The binder covered a surface of NhaX, a stress response protein from Pelotomaculum, made up of the target's last strand, the helix and loop leading into it, the N-terminus and one face of an early helix. Every structure and binding effect described here was computed, and none was measured.

Target sequence: MFNKVLVVYDGSPEAKKALQDGLKLAKIAGAECHLVRVIKKPKHVSNEAFQQEAASEPTLGQKELVGARFLASQAGFDLPTHTILGDSCEVLKNFVQKGMYDLVVVTPKQDNTLKDVFFGGYVEKLLRNSDISVLVVK

Starting binder, a 64-residue minibinder: VRVRIDPELRLVEVEMRIGPGRPVLPVRRYVGSPEEAERIARELERDLEEMERRFQEEERAAAQ

The predicted pose of the binder on its target:
Amino acid sequence: MFNKVLVVYDGSPEAKKALQDGLKLAKIAGAECHLVRVIKKPKHVSNEAFQQEAASEPTLGQKELVGARFLASQAGFDLPTHTILGDSCEVLKNFVQKGMYDLVVVTPKQDNTLKDVFFGGYVEKLLRNSDISVLVVK
Amino acid sequence: VRVRIDPELRLVEVEMRIGPGRPVLPVRRYVGSPEEAERIARELERDLEEMERRFQEEERAAAQ
Repeated sequence: MFNKVLVVYDGSPEAKKALQDGLKLAKIAGAECHLVRVIKKPKHVSNEAFQQEAASEPTLGQKELVGARFLASQAGFDLPTHTILGDSCEVLKNFVQKGMYDLVVVTPKQDNTLKDVFFGGYVEKLLRNSDISVLVVK
Repeated sequence: VRVRIDPELRLVEVEMRIGPGRPVLPVRRYVGSPEEAERIARELERDLEEMERRFQEEERAAAQ
């Protein structure tokens, strides 16, 4: 049974549906449910400059998270939220492994992005050496 | 609970319904070998069948 669920969130209506289904699944499994938002670095910007600019944002992504926390509270969850900065599957992989998540919830759009742009065959190889499952909410 | 093993993609996919009238949802695991795929498929199927049973019980209790 799953123990710790991570929902990848971008504020879209699709991601809100994925969060609702992820929360429902976490409740039935007796699992924790966390939310992560990935802020992508433009290719022409250095990692240091990107992290400095993101750190100077006083309310980076807070509006998107208010709606998510409200949905979670209606489901009876205290929803821990996280923001990670990156443009590669290494950033998301490290976050998932460090947090010991065993289910990652994504939308079809996020699934394609993970596969094609940031996580092509590399994400596939990564998941093969772990007990991490992926739920795609349509 | 429907189970699909794709040996070329080294993928196990199990479909789960999280409520009546809701669409089935795919849960995926990527595996390192065909032998691992069968073990993981049985484990995932077992877990998701139990979860579907709990969803069904929740719906029955709510209807009472």

The binder's third strand paired with the target's last, through backbone hydrogen bonds from binder Pro26 and Arg28 to target Val136 and Val134. The binder's helix lay across target Met1, Phe2, Lys24, Leu25 and Ile28. Each step mutated the parent sequence, the best design up to that point.

## Step 1: Arg10Gly + Gly32Met + Glu50Phe

Binder Arg10 rested against target Arg128, which Gly32 only grazed, and Glu50 lay on target Met1. Mutating all three brought a large predicted loss. No reliable complex emerged, so the responsible mutation could not be identified.

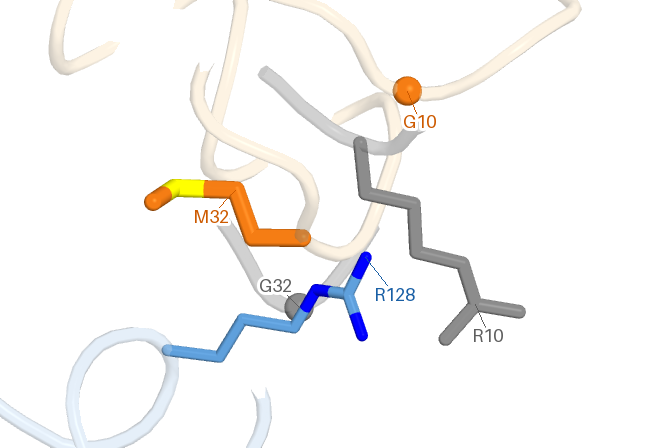
Gly32Met and Arg10Gly near target Arg128, overlaid on the parent's pose, with old side chains gray, new ones orange and target residues blue. Dashes in these pictures mark polar contacts in a single prediction; the discussion ignores those that don't recur across predictions.

## Step 2: Tyr30Glu

The ring of binder Tyr30, on the third strand, sat against target Glu124, Leu127 and Arg128. With glutamate there, computed binding fell sharply, and the binder could not be placed with confidence. A carboxylate probably made a poor cover for Leu127 and an unwelcome neighbour for Glu124.

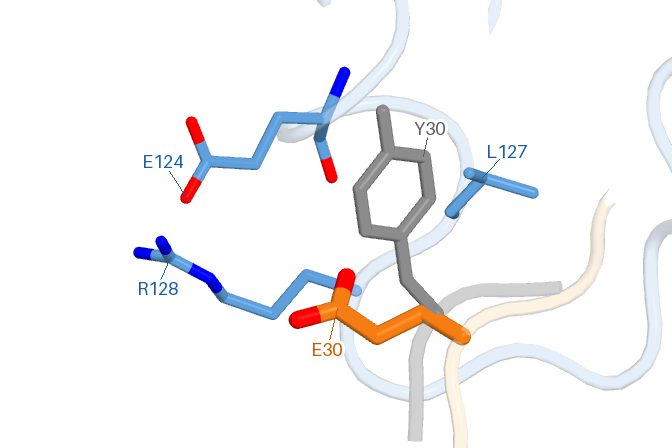
Tyr30Glu with target Glu124, Leu127 and Arg128.

## Step 3: Leu9Met + Arg22Lys

Both positions were in binder loops. Leu9 hydrogen-bonded through its backbone to target Arg128, while Arg22 formed a salt bridge with target Asp21, close to the like charges of Lys17 and Lys24. The variant scored level with the parent sequence. Met9 reached target Phe119, and Lys22 lost the bridge but escaped Lys17, so the changes may have cancelled.

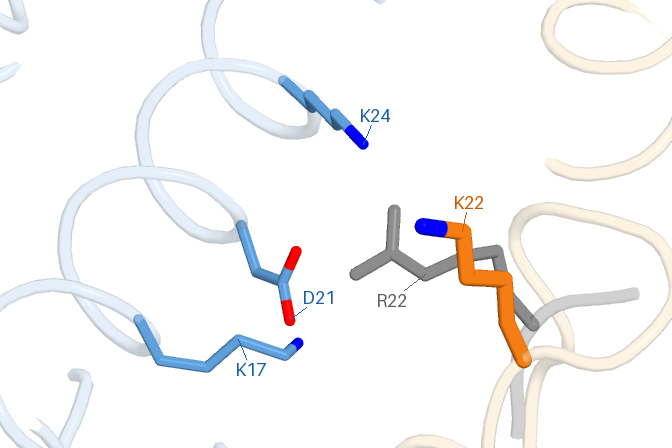
Arg22Lys with target Lys17, Asp21 and Lys24.

## Step 4: Leu25Asn

Binder Leu25, early in the third strand, leaned on target Leu135. The modelled interface improved with asparagine, and this became the parent sequence. Asn25 hydrogen-bonded to the backbone of target Lys138, while binder Pro26 gained contact with Lys138 and Val27 with Leu135. The short amide probably helped this end of the strand settle against the target.

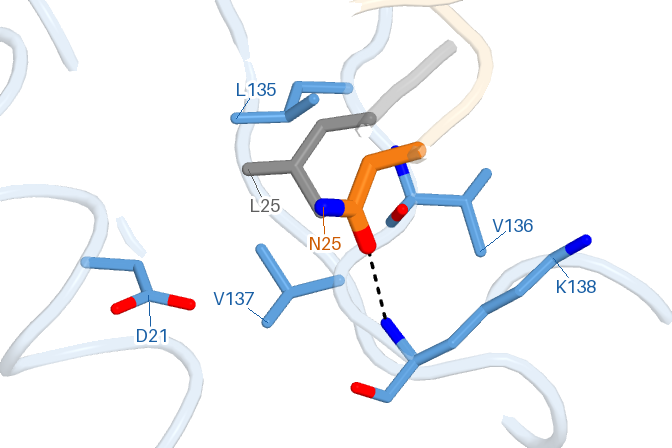
Leu25Asn with target Asp21 and Leu135 through Lys138.

## Step 5: Val24Pro

Binder Val24, in the loop before that strand, only brushed target Lys138. Proline left computed binding essentially unchanged. Its backbone accepted a hydrogen bond from Lys138, apparently to little benefit, and the mutation was not kept at this step.

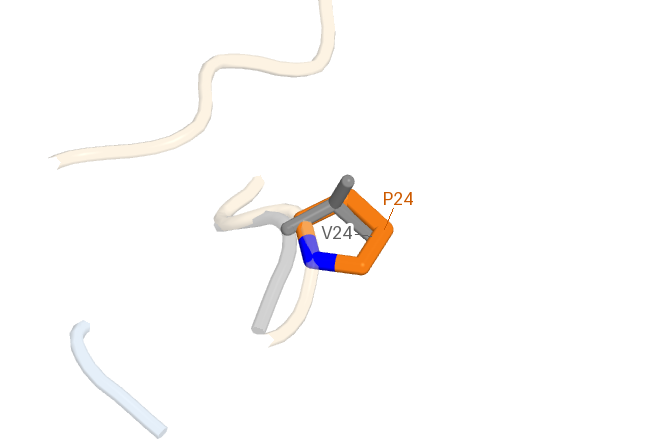
Val24Pro, with no target residue near enough to be drawn.

## Step 6: Asn25Gln

Glutamine lengthened the binder side chain that bonded to the backbone of target Lys138. The result was a predicted loss. Gln25 kept the bond and also touched target Val137, so the contacts did not explain the drop, though the longer, more flexible chain may have fitted less easily.

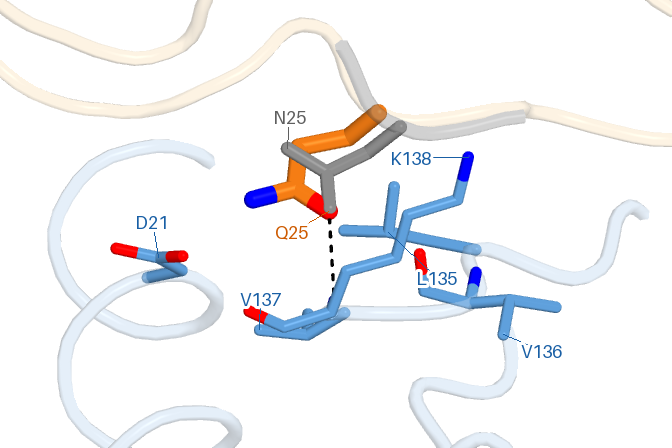
Asn25Gln with target Asp21 and Leu135 through Lys138.

## Step 7: Arg29Tyr + Tyr30Phe + Leu48Met

Binder Arg29 was salt-bridged to target Asp131, Tyr30 covered target Leu127 and Arg128, and Leu48 skimmed target Phe2. The triple mutant scored far below the parent sequence, with no trustworthy binding arrangement. Losing the bridge or the tyrosine hydroxyl could have mattered, but the three effects could not be separated.

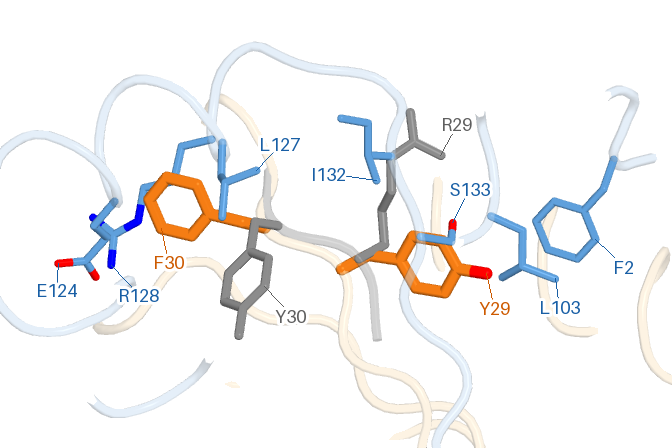
Tyr30Phe and Arg29Tyr, overlaid on the parent's pose, with target residues including Glu124, Leu127, Arg128 and Ser133.

## Step 8: Asn25Tyr + Leu44Tyr

Binder Asn25 held the backbone of target Lys138, and Leu44, on the helix, made glancing contact with target Phe2. The double tyrosine was expected to be a weaker binder. Tyr25 reached target Asp21, Leu135 and Val137, and Tyr44 met Phe2 and Ser133. However, the Lys138 bond disappeared and binder Pro26 lost its packing against Val136 and Lys138, suggesting that the added bulk disturbed the strand.

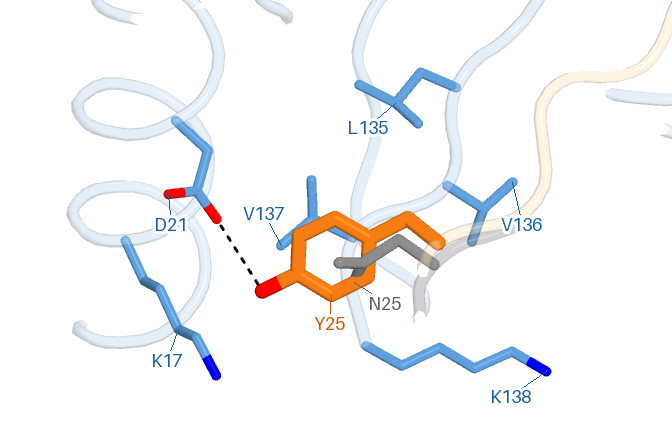
Asn25Tyr with target Lys17, Asp21 and Leu135 through Lys138.

## Step 9: Asn25Leu + Pro26Ile

Next to binder Asn25 and its bond to target Lys138, Pro26 paired with target Val136 and nestled against both residues. The modelled interface deteriorated badly. Leu25 touched target Leu135 and Val137 but could not make the amide's bond, while Ile26 kept the backbone pairing and lost the packing against Val136. Undoing step 4 probably explained part of the drop.

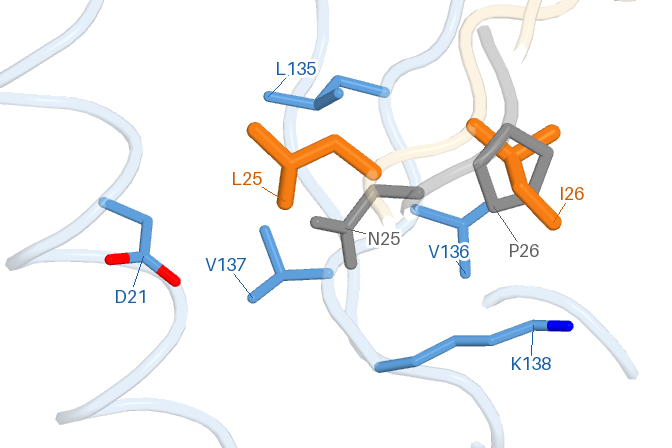
Pro26Ile and Asn25Leu with target Asp21 and Leu135 through Lys138.

## Step 10: Arg22Tyr + Arg28Val

Binder Arg22 and Arg28 formed salt bridges with target Asp21 and Asp111 respectively, each with lysine nearby. Computed binding went down. Tyr22 lay against target Asp21 and hydrogen-bonded to Lys24, while Val28 touched Phe118 and stayed paired with Val134. These contacts apparently did not repay the lost bridges and some lost packing by the binder's helix.

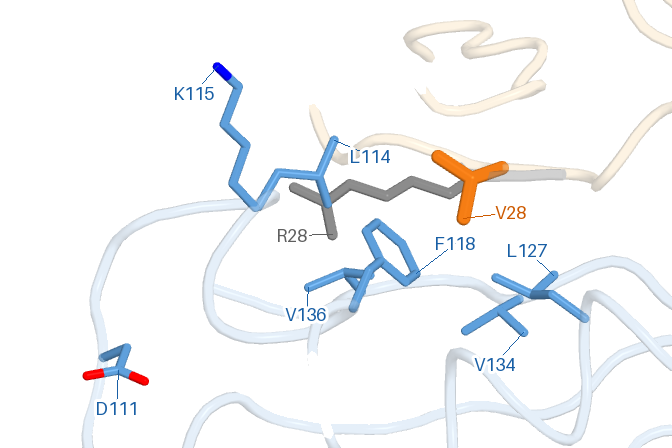
Arg28Val with target residues including Asp111, Lys115, Phe118 and Val134.

## Step 11: Tyr30Leu

Leucine replaced the binder ring that spanned target Leu127 and Arg128. A large predicted loss followed. Leu30 reached only Leu127, which suggested that hydrophobicity was not enough and that the site favored a long, flat side chain.

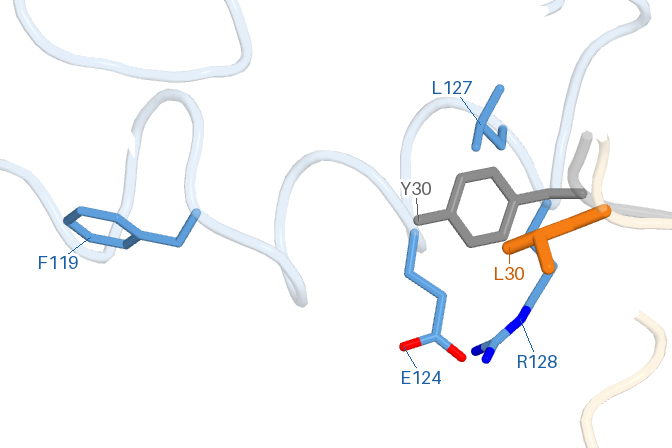
Tyr30Leu with target Phe119, Glu124, Leu127 and Arg128.

## Step 12: Val24Ile + Asp47Glu

Binder Val24 was at the fringe of target Lys138, and Asp47, on the helix, hydrogen-bonded to the backbone of target Met1. The variant scored far below the parent sequence. Ile24 remained peripheral, whereas Glu47 lost the bond and scarcely reached Met1. A charge left without its partner was a plausible cause, though neither mutation was tried alone.

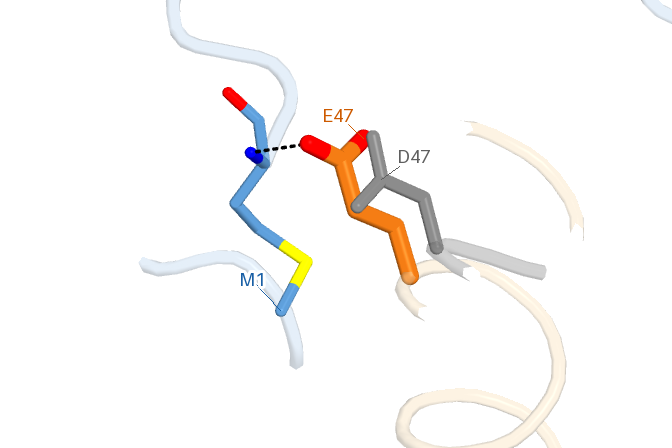
Asp47Glu with target Met1.

## Step 13: Gly32Glu

Binder Gly32, just past the third strand, lightly touched target Arg128. Glutamate produced neither a predicted gain nor a loss. It hovered near target Lys125, Arg128 and Asn129 without forming a salt bridge, probably too exposed to contribute.

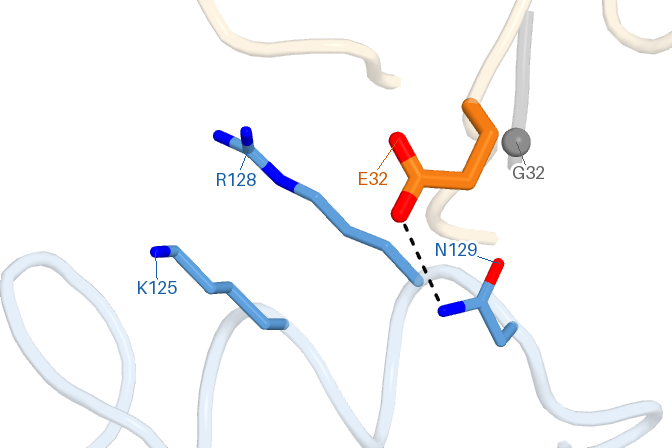
Gly32Glu with target Lys125, Arg128 and Asn129.

## Step 14: Arg22Trp + Arg29Met

Binder Arg22 and Arg29 were bridged to target Asp21 and Asp131. Their joint replacement was expected to give a much weaker binder, and no dependable complex was found. Hydrophobic side chains probably suited these acidic partners poorly, although each one's share was unknown.

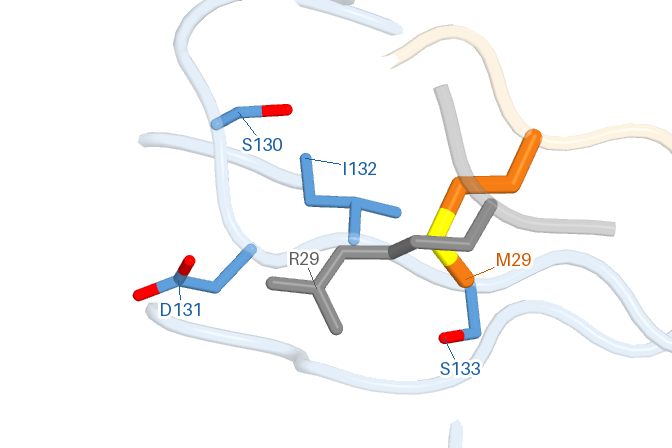
Arg29Met, overlaid on the parent's pose, with target Ser130 through Ser133.

## Step 15: Ile18Met + Val24Pro + Asp47Met

Binder Ile18, in a loop, lay on target Asp21, Val24 grazed target Lys138, and Asp47 bonded to the backbone of target Met1. Computed binding went up, and all three mutations entered the parent sequence. Met18 spread across target Asp21, Lys24 and Leu25, and Met47 covered Met1 and Phe2, although binder Asn25 lost its Lys138 bond. Pro24 made no lasting contact and had been neutral alone, so nonpolar packing by one or both methionines was the likelier cause.

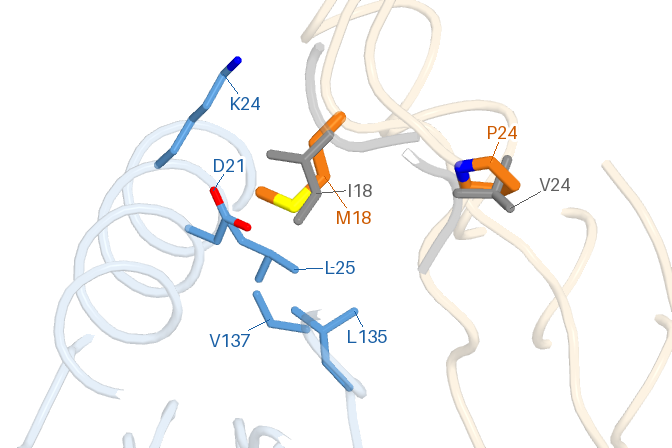
Ile18Met and Val24Pro with target Asp21, Lys24, Leu25, Leu135 and Val137.

## Step 16: Tyr30Pro

Binder Tyr30 now rested on target Val123, Glu124 and Leu127. With proline, the modelled interface deteriorated severely, leaving no credible placement. Proline removed both the aromatic ring and a backbone NH, and probably distorted the strand too.

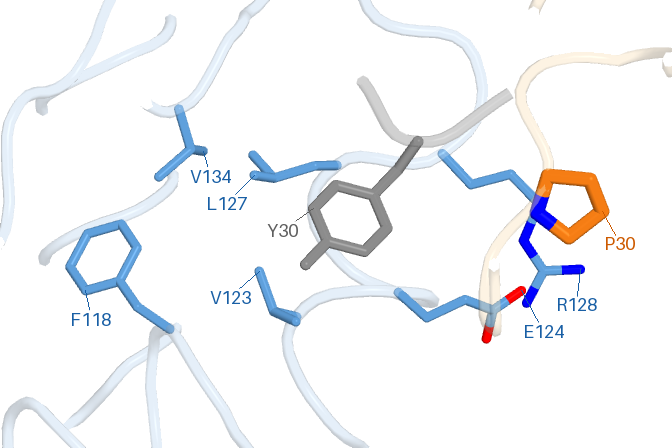
Tyr30Pro, overlaid on the parent's pose, with target residues including Val123, Glu124, Leu127 and Arg128.

## Step 17: Met16Ile + Pro23Glu

Binder Met16, on the second strand, just reached target Leu25 and Leu135, while Pro23 had no persistent target contact. The pair gave a predicted gain and was carried forward. Neither new side chain added a contact, but binder Asn25 regained its Lys138 bond and touched target Val136. The effect was presumably indirect, perhaps through isoleucine's preference for strands or a change in the loop.

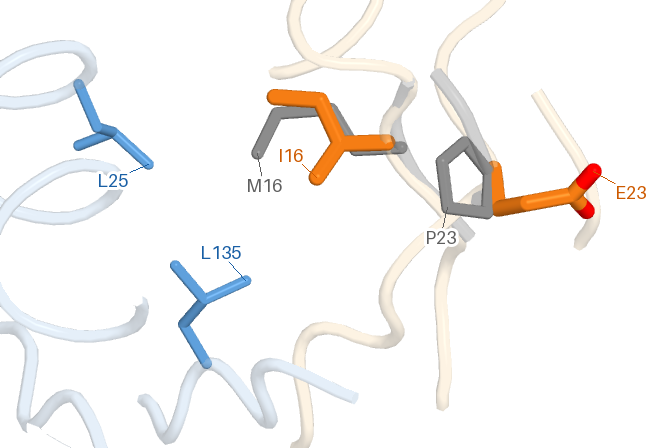
Met16Ile and Pro23Glu with target Leu25 and Leu135.

## Step 18: Ile16Leu + Pro26Glu + Glu50Arg

Binder Ile16 and Glu50 only skirted target Leu135 and Met1, while Pro26 sat against target Val136 and Lys138. The variant scored about the same as the parent sequence, which was retained. Leu16 and Arg50 stayed marginal. Glu26 kept the backbone pairing and traded its Val136 packing for a salt bridge with Lys138, possibly an even exchange.

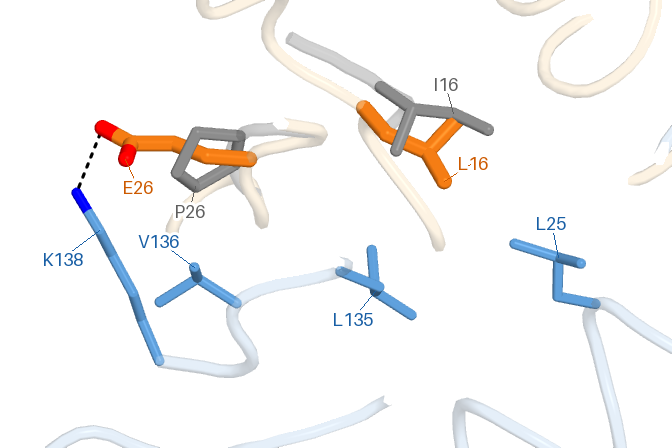
Pro26Glu and Ile16Leu with target Leu25, Leu135, Val136 and Lys138.

## The resulting design

The best design came from step 17 and carried Met16Ile + Ile18Met + Pro23Glu + Val24Pro + Leu25Asn + Asp47Met. It scored far above the start, with a confidently modelled interface.

Final sequence: VRVRIDPELRLVEVEIRMGPGREPNPVRRYVGSPEEAERIARELERMLEEMERRFQEEERAAAQ

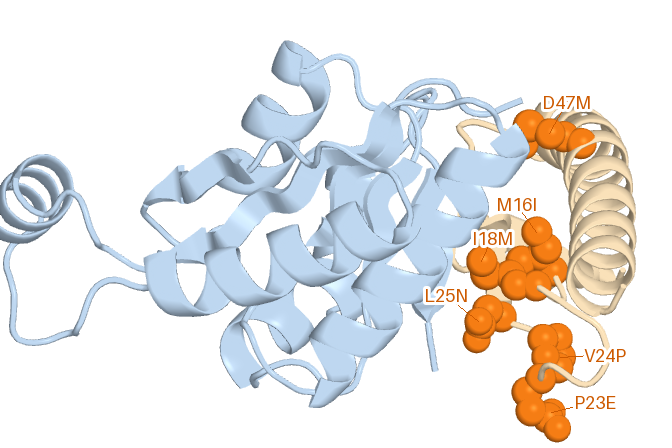
The final complex, with the target pale blue, the binder pale orange and side chains that differ from the start as orange spheres.

## What the target wants

The predictions favored a binder strand paired with target Val134 and Val136 through positions 28 and 26. At one end, they preferred a small amide at 25, within reach of the Lys138 backbone, over leucine, glutamine or tyrosine. At the other, they called for Tyr30 across target Val123, Glu124 and Leu127, where glutamate, leucine and proline each caused a large predicted loss. Arg29 opposite target Asp131 and a basic residue at 22 near Asp21 looked worth keeping, though both were changed only in combinations.

Beside the strand, the favored design covered target Met1, Phe2, Leu25 and Ile28 with flexible nonpolar side chains, Met18 and Met47 joining the untested Met51 and Phe55. The predictions argued against stripping the arginines of their charge or adding bulk at 25, and extra contacts alone did not guarantee better computed binding.